# Mutating a nanobody against a hydrogenase maturation protease

The target was a hydrogenase maturation protease from Paenibacillaceae.

Target sequence: MMRVLVLGIGNRLMRDDGIGLYVVEALQEQFTDEHIRFIVGETDIDYCLNVIEAADKVIIVDAIKSGHIAGEVSLLSLEIFKDQDLGISAHNLHLFHMIPIFYPDVIASVIGIEVHKVDFGLELSEELEKSFDFIVYTVSKHIYAITIL

Starting nanobody, numbered sequentially rather than by an antibody scheme: DVQLVESGGGLVQAGGSLRVSCAASGRTSSLALMGWFRQAPGKEREFVAAIVLSDGKTYYADSVKGRFTISRDSAKNTVYLQMNSLKPEDTAVYYCAALGPESLRRRYTDGGFDYWGQGTQVTVSS

Modelled complex:
Amino acid sequence: MMRVLVLGIGNRLMRDDGIGLYVVEALQEQFTDEHIRFIVGETDIDYCLNVIEAADKVIIVDAIKSGHIAGEVSLLSLEIFKDQDLGISAHNLHLFHMIPIFYPDVIASVIGIEVHKVDFGLELSEELEKSFDFIVYTVSKHIYAITIL
Amino acid sequence: DVQLVESGGGLVQAGGSLRVSCAASGRTSSLALMGWFRQAPGKEREFVAAIVLSDGKTYYADSVKGRFTISRDSAKNTVYLQMNSLKPEDTAVYYCAALGPESLRRRYTDGGFDYWGQGTQVTVSS
């Protein structure tokens, strides 16, 4: 029995940096698979590490800045994410460095969502808002593929 | 209901300092975030600074970083904006704004704060 955690991280106060949280919240309402937990961890590294303890696989949904088109969804290994410095904030990098130290047997993946604007603001950029439903759909497809395999 | 009252605005010379205050009254236990916005004549209202009431984390617009400091007095339900090294470009009406925890946890489509003050004028002369 494989325990899968889908963990949304980001900051709701920094526009598109909240995208991972909103996607996971939307998926919580759509998914009925009892083997998959959907948790919104925001920027609380200690909380995120605590909830990962109970997982065999963790799928982190996060904002990325890689120069691609805003709203583009990428599936990345944790190592590639760290090596290419694709994260938006230092809090996310801390979590990604700690996971293999605390939980070397946990299989970790990152689903990255390309941002447009990351400044103080409560709403997503127009670019991400227009694409939101498609982003949620695309992320769900990646989660399903990872979980089956 | 929550009411926000700004004070401390005025006229100051460039390079000077000014401190504006925002006192919150009413159901203040329902607040999660307080901040400052400003609007210069002919311009859109813009974000200046915000503070999260539970942990004190602060946010600043790039144009004011290093010059402005937001802080709070939790005993008085009052938030301050200390404005140093003032420039003529800082001339604006400064508005206090606040947001409840329920609004903070929901995805916004229109980006609004729940409560707004009436504003206080800050004028920086050259």
């Amino acid at each position: 029995m494989m325990r899968v955690l889908v963990l949304g991280i980001g900051n709701r106060l920094m526009r598109d940096d909240g995208i991972g949280l909103y996607v996971v919240e939307a998926l919580q309402e759509q998914f009925t698979d009892e083997h998959i937990r959907f948790i919104v961890g925001e920027t609380d590294i200690d909380y995120c590490l605590n909830v990962i303890e109970a997982a065999d696989k963790v799928i982190i949904v996060d904002a990325i800045k890689s120069g691609h088109i805003a709203g583009e969804v990428s599936l990345l290994s944790l190592e590639i994410f760290k090596d290419q410095d694709l994260g938006i904030s230092a809090h996310n990098l801390h979590l990604f460095h700690m996971i293999p130290i605390f939980y070397p047997d946990v299989i970790a993946s990152v689903i990255g969502i390309e941002v447009h604007k990351v400044d103080f603001g409560l709403e997503l950029s127009e670019e991400l808002e227009k694409s939101f439903d498609f982003i949620v759909y695309t992320v769900s497809k990646h989660i399903y593929a990872i979980t089956i395999l | 209901d929550v009411q926000l009252v700004e004070s401390g605005g005025g006229l100051v010379q460039a390079g000077g300092s000014l401190r504006v205050s925002c006192a919150a009254s009413g159901r203040t236990s329902s607040l999660a975030l307080m901040g400052w916005f400003r609007q210069a004549p002919g311009k859109e209202r813009e974000f200046v600074a915000a503070i999260v009431l539970s942990d004190g984390k602060t946010y600043y617009a790039d144009s004011v970083k290093g010059r402005f400091t937001i802080s709070r007095d939790s005993a008085k339900n009052t938030v301050y904006l200390q404005m140093n090294s003032l420039k003529p470009e800082d001339t604006a009406v400064y508005y206090c704004a606040a947001l409840g925890p329920e609004s903070l946890r929901r995805r916004y489509t229109d980006g609004g704060f729940d409560y707004w003050g009436q504003g206080t004028q800050v004028t920086v002369s050259s």

All structures and outcomes here were computed rather than measured, so real binding may differ from these predictions.

1. P101K + R105H, both in the nanobody's CDR3, ranked better than the starting design. Position 101 had no consistent contact with the target as either proline or lysine. Arg105 had made a backbone hydrogen bond to target Arg12, whereas His105 only grazed target Arg12 and Glu25. Losing a hydrogen bond is no obvious route to an improvement, so the contacts did not explain this result. Replacing a proline can let a loop settle differently, but neither mutation could be credited separately. The double mutant became the incumbent, the design on which further mutations were made and against which they were judged.

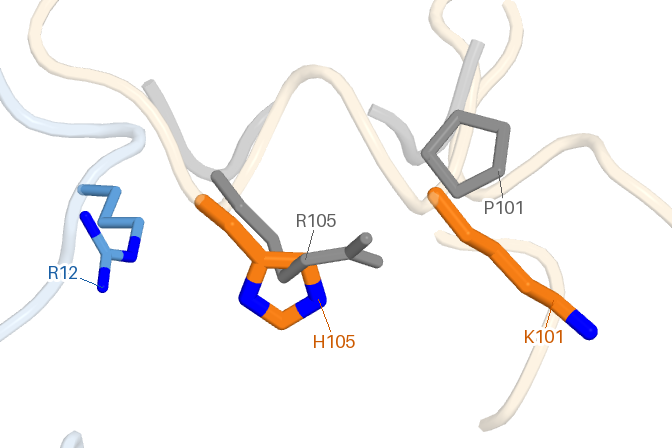
The R105H and P101K sites with target Arg12, showing old side chains in gray, new ones in orange and the target residue in blue. Throughout, dashed lines are the polar contacts of just the one model drawn; some don't hold up in repeat predictions, and the text doesn't count them.

2. Y59K + R107K ranked far worse than the incumbent and was dropped. Tyr59 in CDR2 had hydrogen-bonded to target Asn11 while resting against target Leu13, Met14 and Phe120. Arg107 in CDR3 had lain against target Tyr22, Leu124 and Phe132 and formed a salt bridge with target Glu129. The mutant could not be placed reliably on the target, so its contacts were unknown. Lysine has neither tyrosine's aromatic ring nor arginine's broad, flat guanidinium group, and either loss could have mattered.

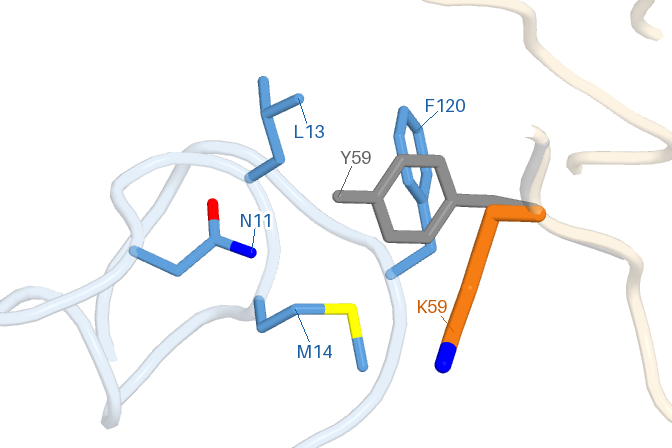
Y59K, with the mutant superimposed on the earlier design's pose, beside target Asn11, Leu13, Met14 and Phe120.

3. For Y59H + L99I, the predicted effect was strongly negative, and the incumbent stayed. Before the change, Tyr59 had made its hydrogen bond and hydrophobic contacts, and Leu99 in CDR3 had leaned on target Leu122. Again, no trustworthy arrangement of the complex emerged. Histidine is aromatic but shorter and more polar than tyrosine, so it may have been unable to reach target Asn11 while covering the nonpolar residues nearby. Isoleucine branches closer to the backbone than leucine and could also have disturbed the fit.

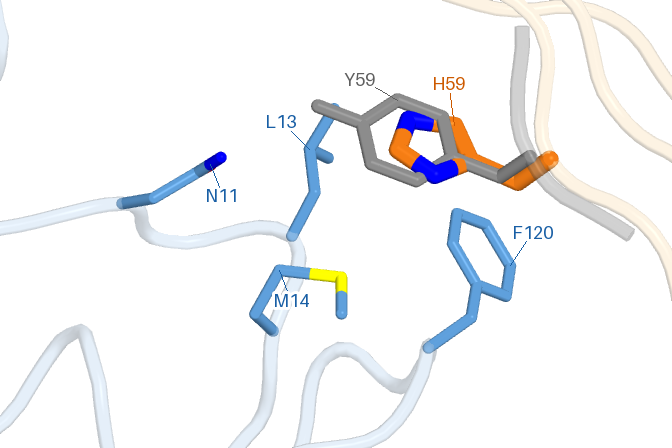
Y59H in the nanobody, shown with target Asn11, Leu13, Met14 and Phe120.

4. Y108R was predicted to be advantageous and was carried forward into the incumbent. This CDR3 position packed against target Leu122 both as tyrosine and as arginine, which is chemically reasonable because arginine has a nonpolar stalk beneath its charged tip. The gain belonged to this mutation alone, yet no new contact accounted for it. One possibility is that positive charge suited a stretch of the target containing Glu123 and Glu129, although Arg108 showed no salt bridge to either.

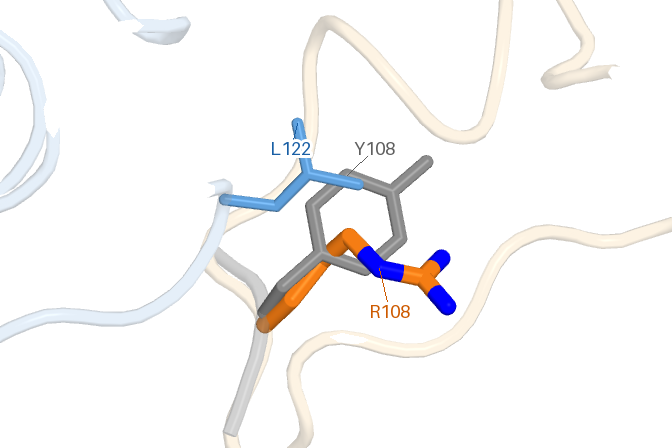
Y108R in the nanobody, next to target Leu122.

5. L99V + F113P was predicted to be severely damaging and was not kept. Val99 still met target Leu122, as Leu99 had. Further along CDR3, Phe113 had sat against target Phe120 and Leu122, but Pro113 made no lasting contact. The likelier cause was therefore the loss of a large aromatic side chain from this hydrophobic target loop, perhaps compounded by proline's restriction of the backbone. This pair alone could not rule out a cost from the valine.

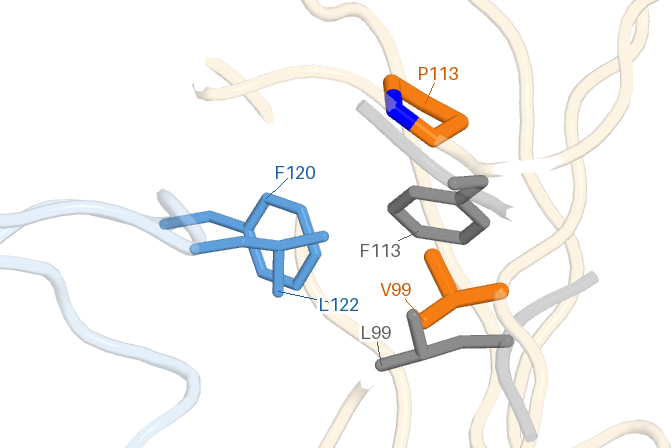
F113P and L99V, drawn with target Phe120 and Leu122.

6. Y59M ranked far worse, leaving the incumbent in place. Met59 retained contact with target Leu13 and Phe120, but lost tyrosine's hydrogen bond to target Asn11 and its packing against target Met14. A new backbone hydrogen bond between nanobody Leu104 and target Arg12 did not make up the difference. As a single mutation, this showed directly that the prediction depended on Tyr59. Hydrophobic bulk was apparently insufficient, and the site seemed to favor a rigid ring that also holds a hydroxyl within reach of its partner.

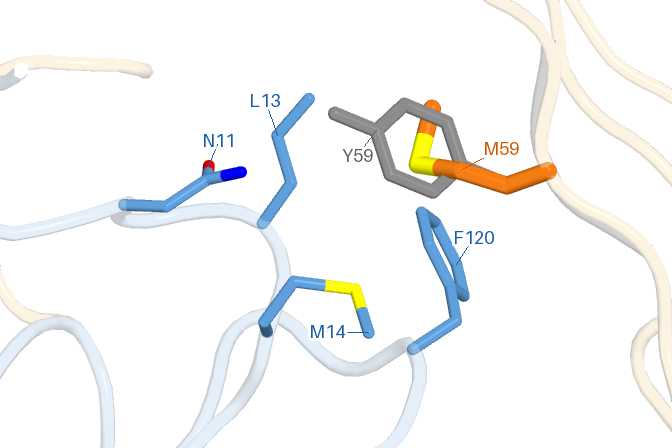
Y59M, with target residues Asn11, Leu13, Met14 and Phe120 around it.

7. R106S was predicted to be tolerated, ranking about level with the incumbent. Neither arginine nor serine at this CDR3 position engaged the target consistently, which probably explains why so large a change in size and charge mattered so little. The neighboring nanobody residue Arg107 picked up a contact with target Leu124, without any evident benefit. The incumbent kept Arg106.

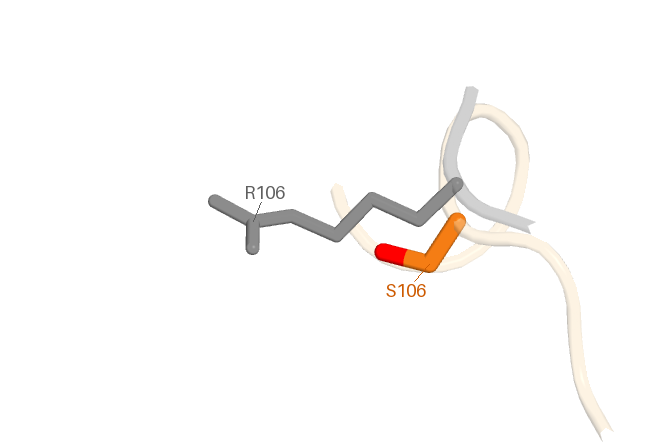
R106S, with no target residue near enough to be drawn.

8. With L99V + G111A, the predicted effect was essentially neutral, and neither mutation was retained. Valine again preserved the contact of position 99 with target Leu122. Gly111 in CDR3 had brushed target Leu122 and Glu123, while Ala111 brushed only the glutamate. Unless the two mutations offset each other, a smaller aliphatic residue was acceptable at 99. That strengthened the inference that F113P had done most of the damage in mutant 5.

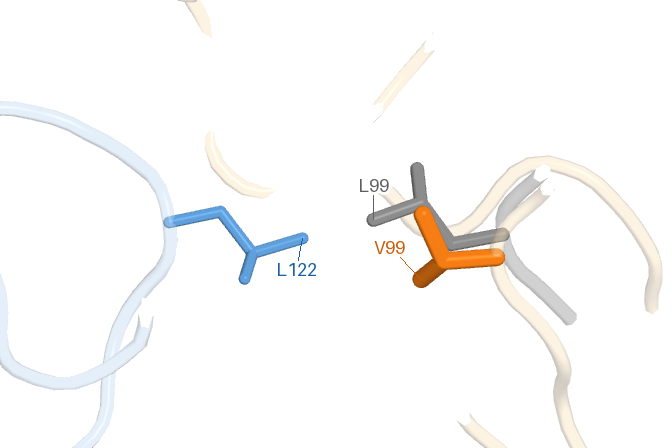
L99V in the nanobody, alongside target Leu122.

9. H105R + G112D ranked better and became the new incumbent. The first mutation restored the starting arginine, which now only skimmed target Arg12 and Glu25, just as the histidine had, without recovering the original backbone hydrogen bond. At CDR3 position 112, glycine and aspartate both made only marginal contact with target Leu122. The contacts thus offered no explanation. Replacing glycine might have reduced the loop's flexibility, but the two mutations were not separated. The reversion did show that His105 was not essential to an improved design, despite having arrived in one.

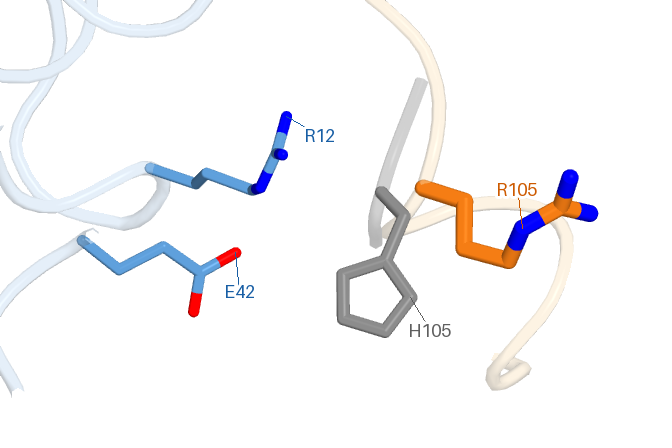
H105R, shown with target Arg12 and Glu42.

10. The predicted effect of R108K + G111H was negative, so the pair was discarded. Lys108 maintained the packing against target Leu122. His111 went beyond glycine's glancing contacts, both hydrogen-bonding to target Glu123 and resting against it, and nanobody Leu104 gained contact with target Arg12. On contacts alone this looked like an improvement, so they did not account for the decline. Lysine may have been an imperfect substitute for arginine, or the bulky histidine may have strained the loop.

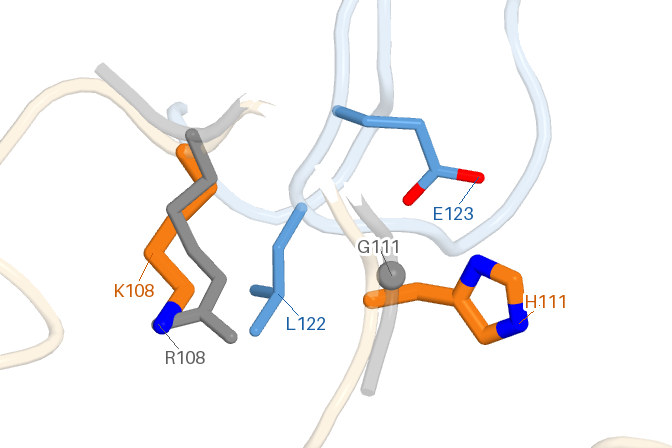
G111H and R108K, with target Leu122 and Glu123.

11. T109V left the ranking about unchanged. Thr109 in CDR3 had lightly touched target Glu123, and Val109 did the same while also just reaching target Glu129. The two side chains are nearly identical in shape, with a methyl group in valine replacing threonine's hydroxyl. The result suggested that the hydroxyl contributed little at this edge of the interface, and Thr109 stayed in the incumbent.

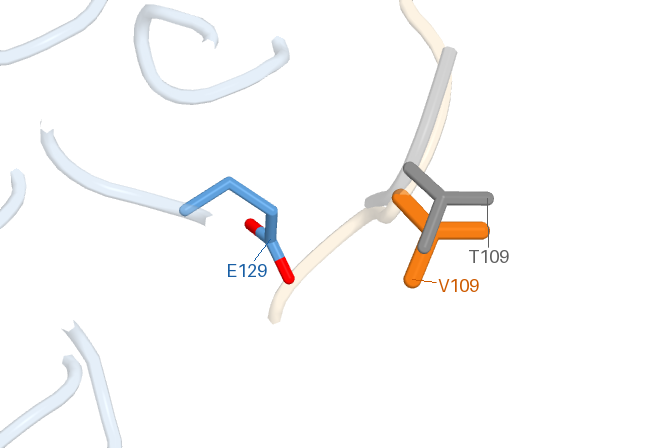
T109V in the nanobody, near target Glu129.

12. L99P + L104F had a strongly negative predicted effect and was set aside. Pro99 still contacted target Leu122. Leu104, also in CDR3, had only grazed target Arg12 and Leu13, whereas Phe104 pressed against both and against target Leu122 as well. No lost contact explained the drop. Proline removes a backbone hydrogen-bond donor and could have distorted the base of CDR3 in a way valine did not, or the phenylalanine could have crowded the interface.

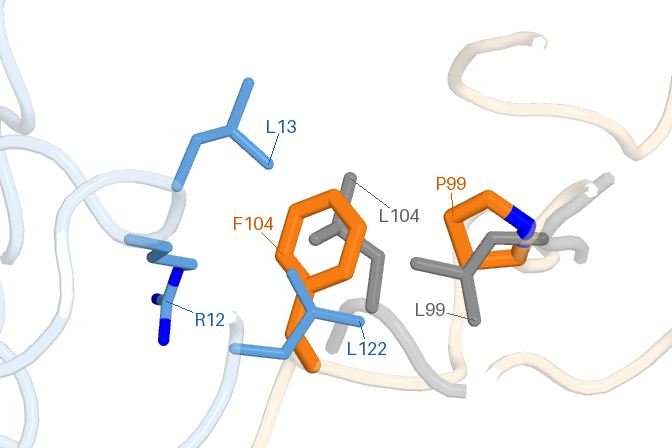
L104F and L99P, drawn with target Arg12, Leu13 and Leu122.

13. R107S + R108N ranked far worse, and the incumbent kept both arginines. Arg107 had reached the helical part of the target site, lying against Tyr22 and Phe132 and pairing with Glu129. Ser107 managed only a faint contact with target Tyr22, and Asn108 no longer held on to target Leu122. Short, neutral side chains presumably lacked the reach and charge to replace these interactions, though the share of the loss due to each position was unresolved.

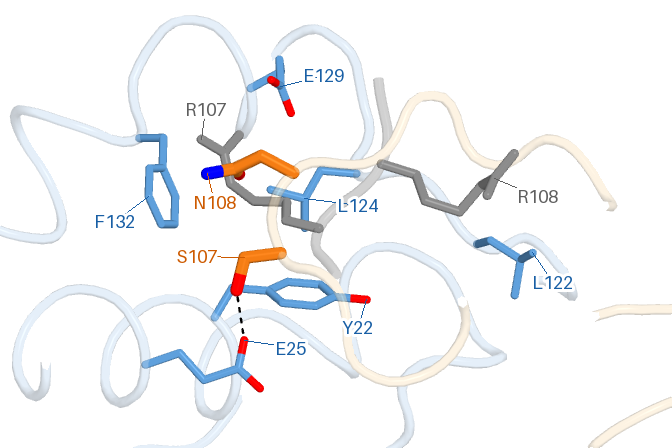
R107S and R108N, with target Tyr22, Glu25, Leu122, Leu124, Glu129 and Phe132.

14. A50I + D110Q was predicted to be damaging and went no further. Position 50 in CDR2 sat against target Phe120 as either alanine or isoleucine. Asp110 in CDR3 had been at the fringe of target Leu122 and Glu123, and Gln110 kept only the slight contact with the latter. These small differences gave no clear cause. Because nanobody Phe47, Tyr59 and Phe113 also surrounded target Phe120, there may have been little room for isoleucine, but removing the charge at 110 could have mattered too.

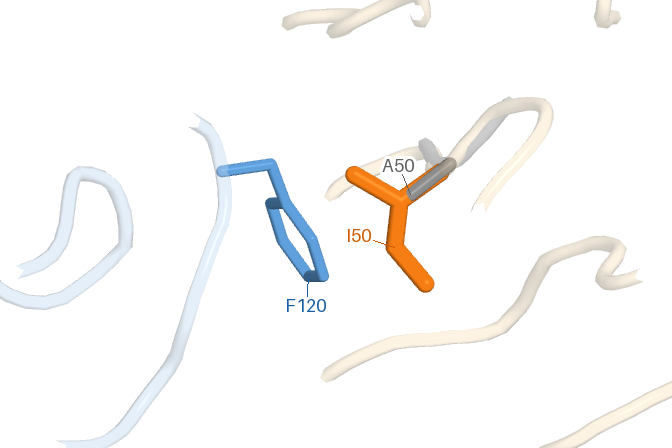
A50I in the nanobody, beside target Phe120.

15. R107P ranked worse than the incumbent and was rejected. The salt bridge to target Glu129 and the packing against target Tyr22 and Phe132 gave way to weak contacts with target Tyr22 and Glu25. Nanobody Arg108, although not mutated, also lost its packing against target Leu122. The result supported the importance of Arg107, but the effect on its neighbor suggested that part of the cost came from proline reshaping the loop.

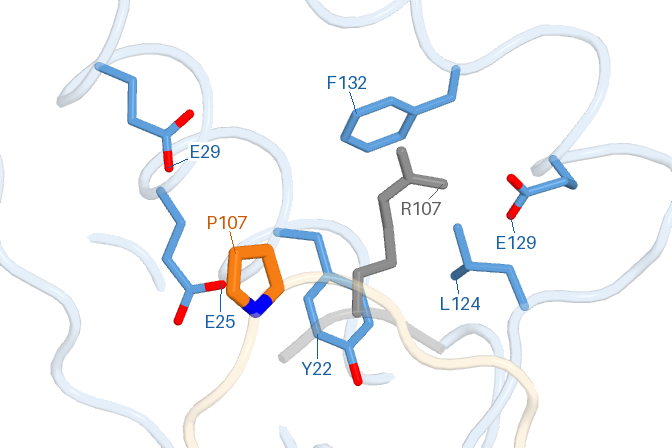
R107P, shown with target Tyr22, Glu25, Glu29, Leu124, Glu129 and Phe132.

16. R108Y + D110E was predicted to be highly damaging, and the incumbent stood. Tyr108 lay against target Leu122, as the arginine had. Glu110 kept aspartate's slight contact with target Glu123 but not that with target Leu122, while nanobody Leu104 gained packing against target Arg12. Such modest changes did not explain so large a fall. The direction agreed with mutant 4, where arginine had outranked tyrosine at 108, although lengthening the acidic side chain at 110 may have added to the penalty.

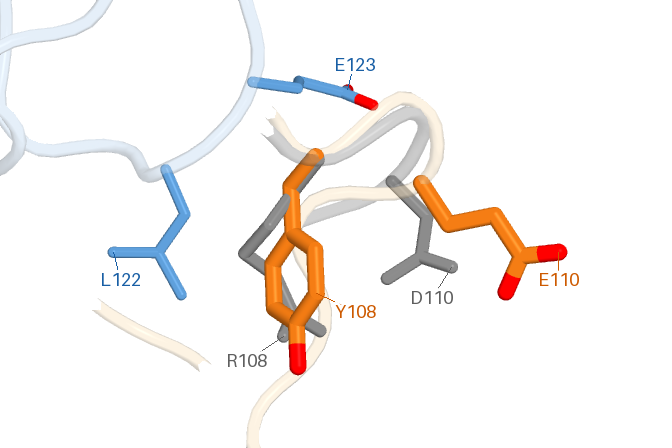
R108Y and D110E, with target Leu122 and Glu123.

The best design overall was mutant 9, which differed from the start by P101K + Y108R + G112D, position 105 having returned to arginine. It ranked far better than the starting nanobody, and its interface was predicted with confidence.

Final sequence: DVQLVESGGGLVQAGGSLRVSCAASGRTSSLALMGWFRQAPGKEREFVAAIVLSDGKTYYADSVKGRFTISRDSAKNTVYLQMNSLKPEDTAVYYCAALGKESLRRRRTDGDFDYWGQGTQVTVSS

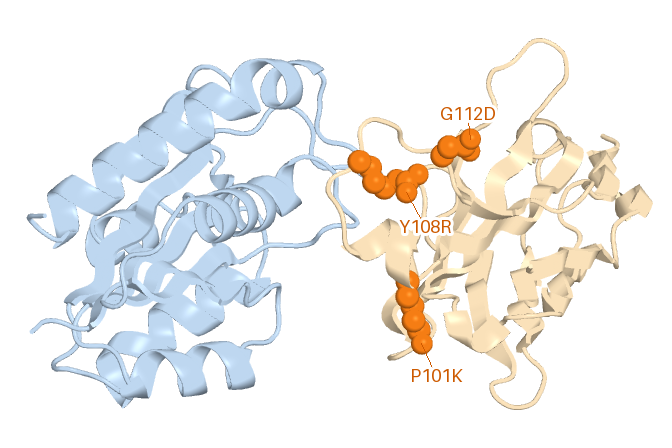
The whole final complex, with the target in pale blue, the nanobody in pale orange and the side chains that differ from the start as orange spheres.

Against this target, the predictions favored a binder that covers the hydrophobic loop residues Leu13, Met14, Phe120 and Leu122. Nanobody Leu33, Phe47, Ala50, Tyr59 and Phe113 gathered around target Phe120, while nanobody Leu99, Arg108 and Phe113 met target Leu122. Leu33 and Phe47 were never varied, so their role rested on contacts alone.

The clearest preferences in the nanobody were tyrosine at 59, combining ring packing with a hydrogen bond to target Asn11; arginine at 107, spanning target Tyr22, Phe132 and Glu129; and arginine over tyrosine at 108. Paired mutations pointed less firmly to an aromatic residue at 113, leucine or valine at 99, a small residue at 50 and aspartate at 110. Lys101 and Asp112 belonged to improved designs without being tested alone, and positions 106 and 109 tolerated the substitutions tried.

The predictions argued against replacing nanobody Tyr59, shortening the arginines at 107 and 108, or putting proline at contacting CDR3 positions. They also gave no support for adding bulk at 104 or 111, since the mutants that gained packing that way still ranked worse.